The target is the lysozyme inhibitor LprI-like N-terminal domain-containing protein from Algibacter mikhailovii.

Target sequence, possibly a single domain: MCNSENLSMKLTFGLFFLLILNINSQNLSHELEIIEKENQECLDKGKFMFNCSVKYYQENDSLLNIVYNKIERNLNSEEKLKIRESQIEWLELRDKEFKKINSENTGFGNGLDDKMFKYQKKAEFVSERIKYLINEFLKALGE

Starting nanobody binder, numbered sequentially: QVQLQESGGGLVQPGGSLRLSCAASGTTSRFNAMGWYRQAPGKERELVASIMTPSSIKYAESVEGRFTISRDNVKNTLYLQMNSLKPEDTAMYYCRDMWYNSWGQGTQVTVSS

In silico complex, binder last:
């Protein structure tokens, strides 16, 4: 007795997981777009731009954690090990990049404008990692 | 990648005025963070003026009150209005995109006594 219901259920669950992962990727990309748009709107007001930059950094850092956790939870054990290793390596790169950013001569002195610019650069570095993780998700779906 | 092209330099008498332009093409700065630097012969390149937003502008003390930096976001062009020019303002003037750390080739300003 061939169990066609089990095969259909496996195919349905496989297609359902692919749809869930694709929807999550679209939602996460949209969240990043909102964060970027709100940052630009905050800066365009021309007041409290340091606060805009701290918030922008914090939102990217928080979204990175959300994105990483959503991806990791949907991976098998072998894939989880690979993404965990990738994340550890990236955190080391981030620490090096943040030291480089902190030591830059920005041309804005050593006050709030300098700190604002540095927070924006750090946020963008984190944002690029978010984009990379989302794209890796899409690669898995598209193959 | 951003490409920068300065123009507007030249020879001017003390007390005169010049307006420098820097046209940016390619990927624009996220912040429109740009600056003017200058280098006199035998000296290090120094910041003259920088702009991050219309409300976040910095000048070197030696040019404050005489020079005005501005940016046209539609044309993606940075300007430096230089008034009350002095012989010590003689230098090669460079435009910098501070986000990409890209430089133009420079435009010569010569203030003859």
């Amino acid at each position: 007795m061939c169990n066609s219901e089990n095969l259909s259920m496996k195919l349905t669950f496989g297609l359902f997981f692919l749809l869930i992962l694709n929807i999550n990727s679209q939602n996460l990309s949209h969240e990043l777009e909102i964060i970027e748009k709100e940052n630009q709107e905050c800066l365009d007001k021309g007041k409290f731009m340091f606060n805009c930059s701290v918030k922008y950094y914090q939102e990217n850092d928080s979204l990175l954690n959300i994105v990483y956790n959503k991806i990791e939870r949907n991976l098998n054990s072998e894939e989880k090990l690979k993404i965990r290793e990738s994340q550890i390596e990236w955190l080391e790169l981030r620490d090096k990049e943040f030291k480089k950013i902190n030591s830059e001569n920005t041309g804005f002195g050593n006050g709030l404008d300098d700190k604002m610019f540095k927070y924006q650069k750090k946020a963008e570095f984190v944002s690029e990692r978010i984009k990379y993780l989302i794209n890796e998700f899409l690669k898995a779906l598209g193959e | 990648q951003v490409q920068l092209q300065e123009s507007g330099g030249g020879l001017v008498q003390p007390g005169g005025s010049l307006r420098l332009s820097c046209a940016a093409s390619g990927t624009t700065s996220r912040f429109n963070a740009m600056g003017w630097y200058r280098q006199a012969p035998g000296k290090e390149r120094e910041l003259v003026a920088s702009i991050m937003t219309p409300s976040s502008i910095k000048y070197a003390e030696s040019v404050e009150g005489r020079f005005t930096i501005s940016r046209d976001n539609v044309k993606n062009t940075l300007y430096l209005q230089m008034n009350s020019l002095k012989p010590e303002d003689t230098a090669m003037y460079y435009c910098r995109d501070m986000w990409y750390n890209s430089w133009g080739q420079g435009t010569q300003v010569t203030v003859s006594s």

All structures and outcomes here are computed predictions, with no experimental confirmation.

In round 1, I51V/M52Y/T53S likely makes the nanobody a looser binder than the start. In its CDR2, Ile51 only grazes target Phe108, but Met52 lies against target Phe108, Asp113, Met116 and Phe117, and Thr53 meets target Met49. The variant cannot be placed reliably. A rigid tyrosine may fit poorly where flexible methionine sat, though no substitution is isolated.

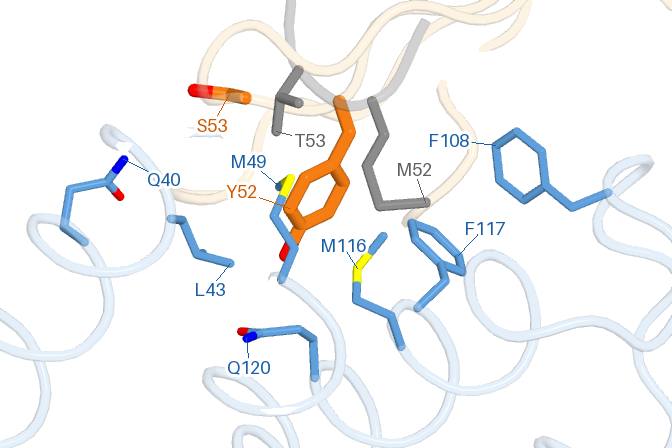
M52Y/T53S, with old side chains in gray, new ones in orange, and target residues including Met49, Phe108 and Phe117 in blue. Only one of the repeated predictions is pictured each time, with dashes for its possible hydrogen bonds; some don't hold up in repeat predictions, and the text doesn't count them.

Round 2, F31Y/S50N/I51L, is predicted to compromise affinity. Binder Phe31, in CDR1, rests on target Leu43, Phe117 and Gln120. Binder Ser50, next to Ile51, hydrogen-bonds to the target's Gly107 backbone and touches Phe108. An added hydroxyl at 31 or a larger amide at 50 could disturb these contacts, but there is no dependable pose to check.

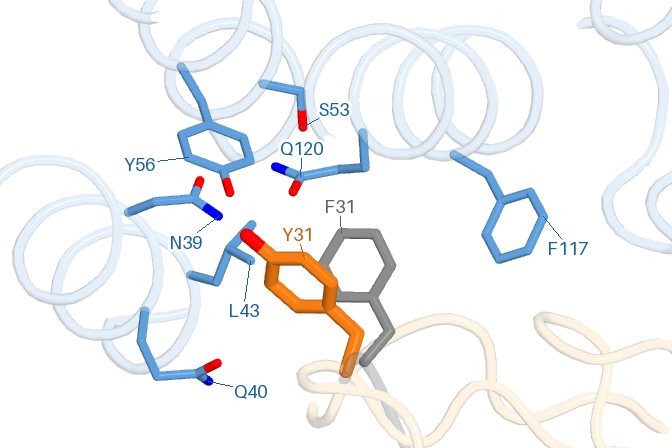
F31Y, overlaid on the earlier design's pose, near target Leu43, Phe117 and Gln120.

In round 3, modelled binding by the F31W/S55N variant trails that of the start. Binder Ser55, in CDR2, only brushes target Gly46 and Met49, so the likelier cause is the bulky indole at 31 crowding target Leu43 and Phe117. That is an inference, as the variant's placement is uncertain.

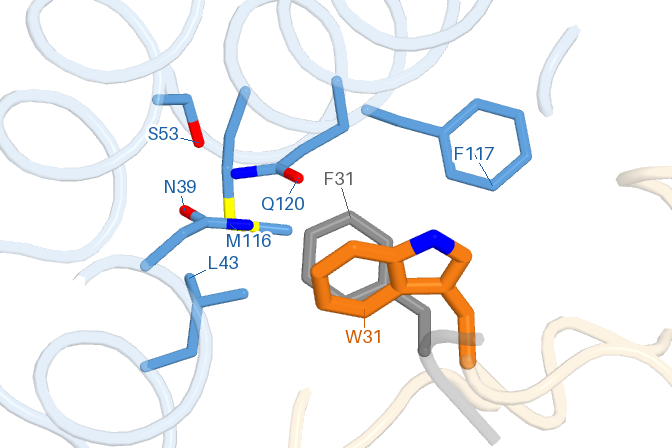
F31W beside target Leu43, Met116, Phe117 and Gln120.

Round 4 tries R30S/F31Y/M52Y, and the prediction flags a large affinity loss. Binder Arg30, in CDR1, forms salt bridges with target Glu36 and Glu124, which short, neutral serine cannot replace. Losing that charge may compound the effect of the tyrosines, both seen in earlier unfavorable variants. No reliable pose emerges.

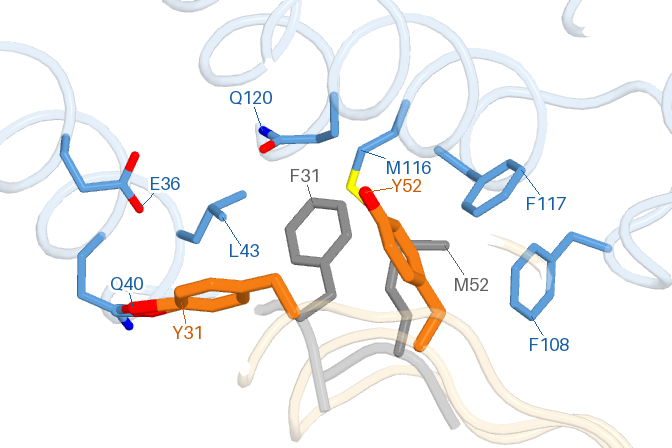
F31Y/M52Y among target Leu43, Phe108, Met116 and Phe117.

In round 5, S50L/W99D likely makes a far looser binder, again without a settled pose. Binder Trp99, in CDR3, spreads across target Phe117, Gln120, Lys121 and Glu124. Aspartate would give up that broad surface and put negative charge near Glu124, while leucine at 50 lacks the hydroxyl suited to bonding with target Gly107.

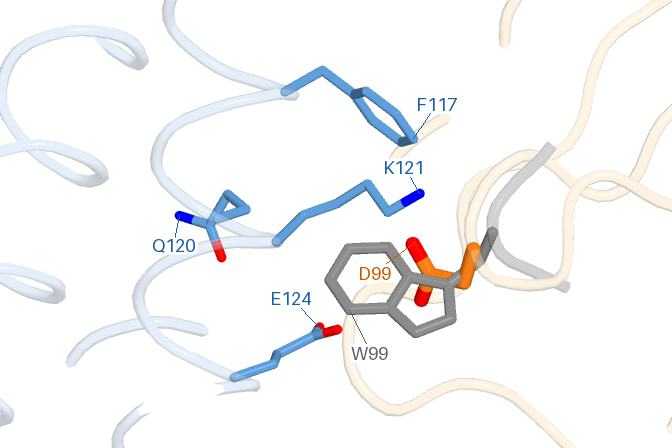
W99D with target Phe117, Gln120, Lys121 and Glu124.

Round 6, F31M/K58R, boosts predicted affinity and replaces the start as the best design so far. Binder Met31 keeps target Phe117 and Gln120 but lets go of Leu43. In CDR2, Arg58 leans on target Phe108 as lysine did, and binder Pro54 now reaches target Asp44. Methionine may adapt to this spot more easily than a ring, but either substitution could be responsible.

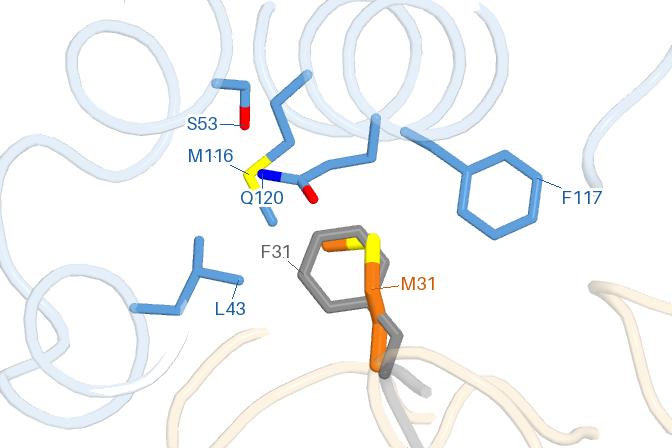
F31M near target Leu43, Met116, Phe117 and Gln120.

In round 7, computed binding by R30K/S56Y/M98F surpasses that of the best design so far, and all three carry forward. Binder Arg30 had retained only its bridge to target Glu124; Lys30 pairs with both Glu36 and Glu124, although the target's positive Lys131 is close. In CDR2, Tyr56 keeps serine's hydrogen bond to target Asp113 and adds packing against it and Met49.

In CDR3, Phe98 loses methionine's contact with target Gly107 but stays against Phe108 and Phe117, plausible partners for an aromatic ring. Elsewhere, binder Met52 gains target Met49, Thr53 gains target Leu43, and Ser55 bonds to the target's Asp44 backbone. Binder Ala33 and Ser50 leave target Phe108, and Ser50 loses its hydrogen bond. The gain belongs to the set as a whole.

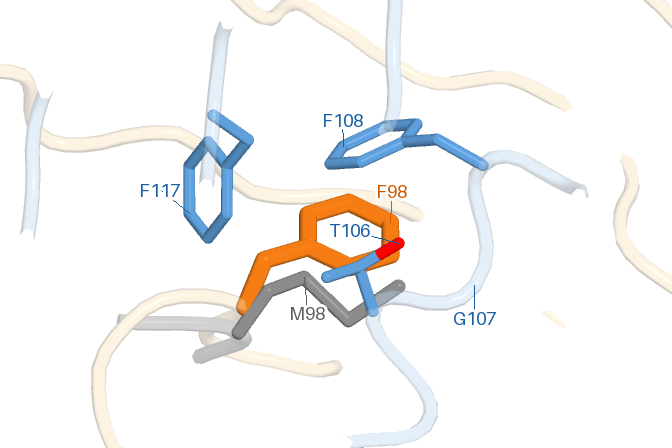
M98F beside target Thr106, Gly107, Phe108 and Phe117.

Round 8, K30P/S55D, is flagged for a large predicted loss of affinity. Binder Pro30 still touches target Glu124 but cannot make lysine's salt bridges, and may constrain CDR1. Binder Asp55 loses serine's backbone hydrogen bond and merely skims target Asp44 and Gly46, where one acid might repel the other.

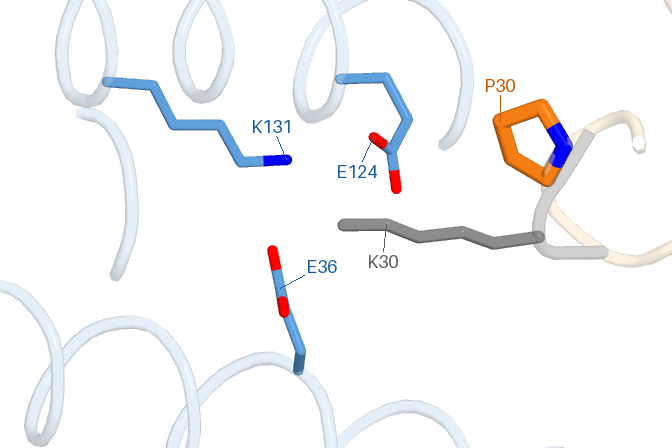
K30P with target Glu36, Glu124 and Lys131.

In round 9, S50A/T53S likely makes the nanobody much looser than the best design so far. Neither residue at binder position 50 holds a steady contact, and Ser53 trades threonine's packing on target Leu43 for a hydrogen bond to its backbone. Binder Lys30 now touches target Glu124 without a salt bridge, Ala33 loses target Phe117, and Met52 loses target Met49, while Pro54 gains target Asp44. These scattered shifts may explain why such small substitutions cost so much.

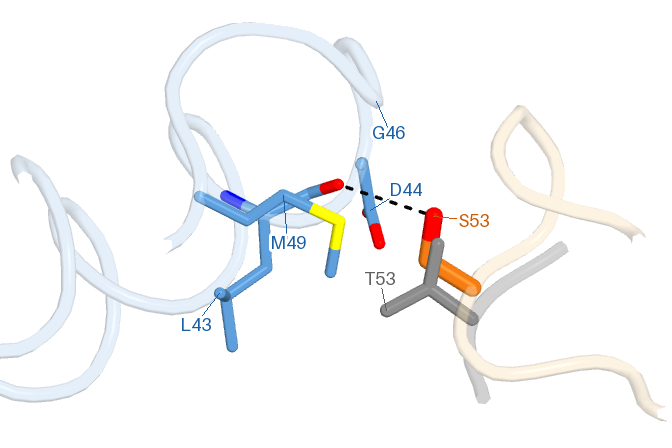
T53S near target Leu43, Asp44, Gly46 and Met49.

Round 10, S50Q/S55G, is expected to boost affinity and becomes the best design so far. Binder Gln50 reaches target Phe108, which the shorter serine no longer did. Binder Gly55 gives up the bond to the target's Asp44 backbone and sits lightly beside Asp44, Lys45 and Gly46. New packing, a more accommodating turn, or both may outweigh that loss.

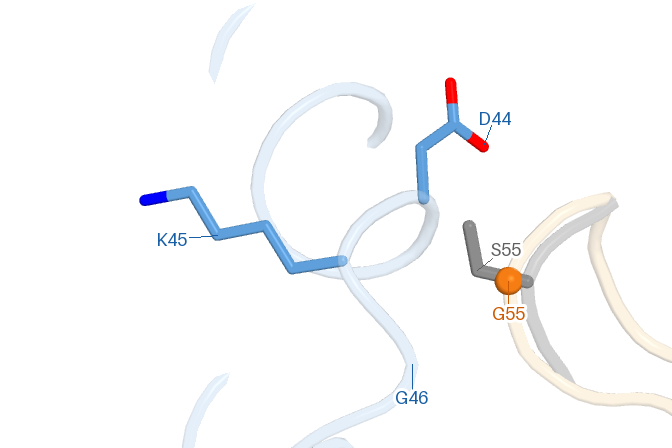
S55G beside target Asp44, Lys45 and Gly46.

In round 11, predicted binding by K30R/G55R/W99F falls far behind the best design so far, with no trustworthy pose. Phenylalanine offers less surface than binder Trp99, which by now also bonds through its backbone to target Lys121. Binder Arg55 would bring bulk and positive charge near target Lys45. Arginine at 30 formed salt bridges earlier, so it seems the least suspect.

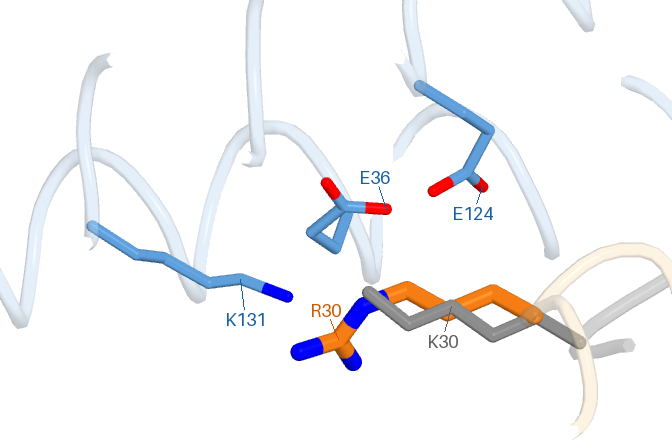
K30R with target Glu36, Glu124 and Lys131.

Round 12 tests R58Q/F98W, and the prediction points to a steep affinity loss. Binder Arg58 has come to form a salt bridge with target Asp113, which neutral Gln58 hardly touches. Binder Trp98 keeps target Phe108 and Phe117 and adds a hydrogen bond to the Thr106 backbone, while binder Pro54 gains target Asp44. However, binder Lys30 loses its bridge to target Glu124 and Met52 leaves target Met49. The lost charge pairing may matter more than the additions.

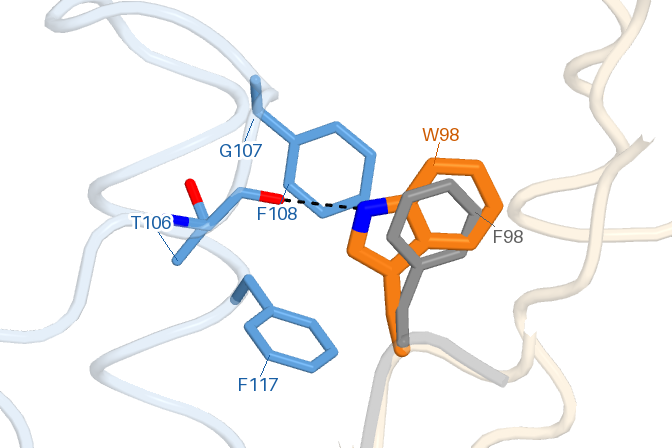
F98W among target Thr106, Gly107, Phe108 and Phe117.

In round 13, R96L/F98L likely gives a far looser binder. In CDR3, Arg96 only skirts target Asn105, Thr106 and Gly107, and Leu96 makes no lasting contact. Binder Leu98 holds target Phe108 but loses Phe117, suggesting that the ring's reach matters, although Arg96 could also be supporting the loop.

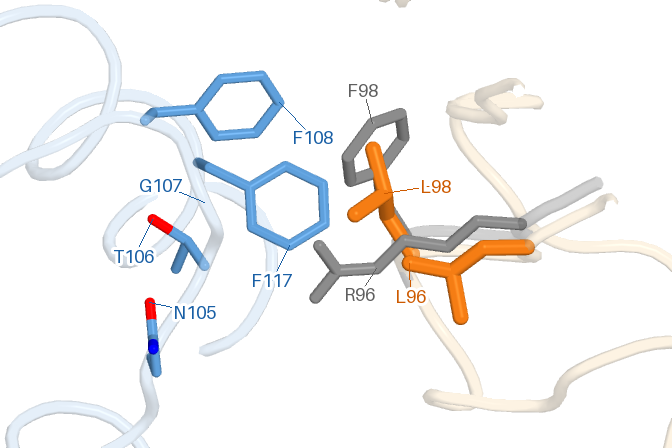
R96L/F98L near target Asn105, Thr106, Gly107, Phe108 and Phe117.

Round 14, A33D/Y56N/F98R, severely compromises predicted affinity and leaves the pose unresolved. Binder Ala33, in CDR1, sits at the fringe of target Phe108 and Phe117, and binder Phe98 presses against them, so charges at these positions probably suit the greasy patch poorly. Binder Asn56 also lacks the ring that covered target Met49.

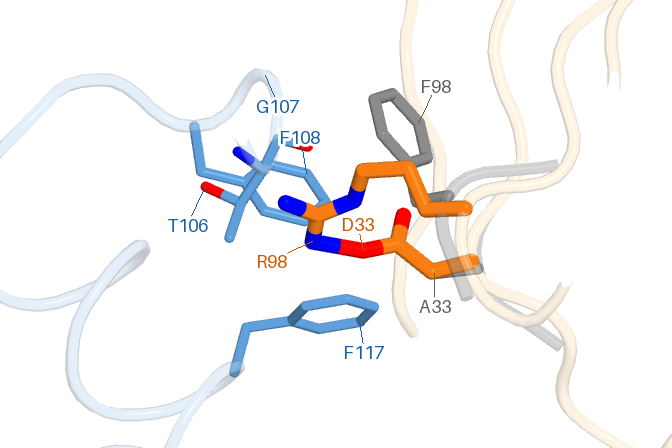
A33D/F98R, overlaid on the earlier design's pose, with target Gly107, Phe108 and Phe117.

In round 15, modelled binding by M52K/G55S/W99M trails the best design so far by a wide margin, and its placement is uncertain. Binder Lys52 would put a charge among target Met49, Phe108 and Met116, albeit near Asp113, and Met99 lacks the flat indole that spanned target Phe117 and Lys121. Serine at 55 was present in earlier leading designs, making it a weaker suspect.

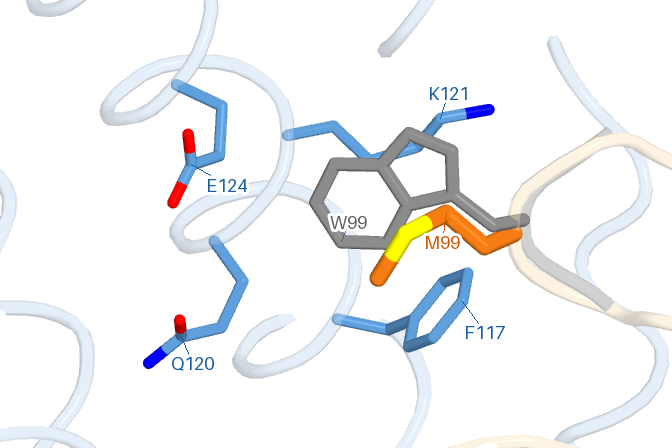
W99M, overlaid on the earlier design's pose, with target Phe117, Gln120, Lys121 and Glu124.

The best design overall comes from round 10 and carries R30K/F31M/S50Q/S55G/S56Y/K58R/M98F. It is predicted to bind far better than the start, with a confidently modelled interface.

Final sequence: QVQLQESGGGLVQPGGSLRLSCAASGTTSKMNAMGWYRQAPGKERELVAQIMTPGYIRYAESVEGRFTISRDNVKNTLYLQMNSLKPEDTAMYYCRDFWYNSWGQGTQVTVSS

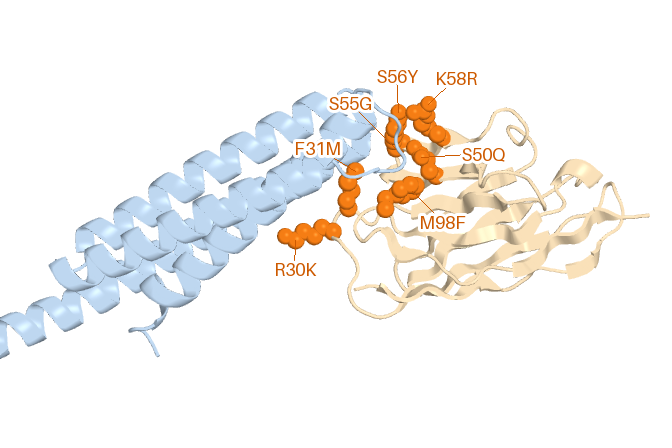
The final complex, with the target in pale blue, the binder in pale orange and side chains that differ from the start as orange spheres.

For this target, the predictions favor hydrophobic cover over its Phe108, Met116 and Phe117. The binder supplies flexible methionines at 31 and 52, phenylalanine at 98 and a broad tryptophan at 99, with Gln50 alongside. Around that core, they favor positive side chains at binder 30, facing target Glu36 and Glu124, and at 58, facing target Asp113. Binder Tyr56 combines packing with a hydrogen bond, Thr53 fits against target Leu43, and glycine suits the turn at 55.

The predictions argue against neutralizing binder 30 or 58, adding charge at 33, 52, 55, 98 or 99, putting larger rings at 31, 52 or 98, and shrinking 53, 98 or 99. Every substitution was tested alongside others, so each of these preferences is an inference from combinations.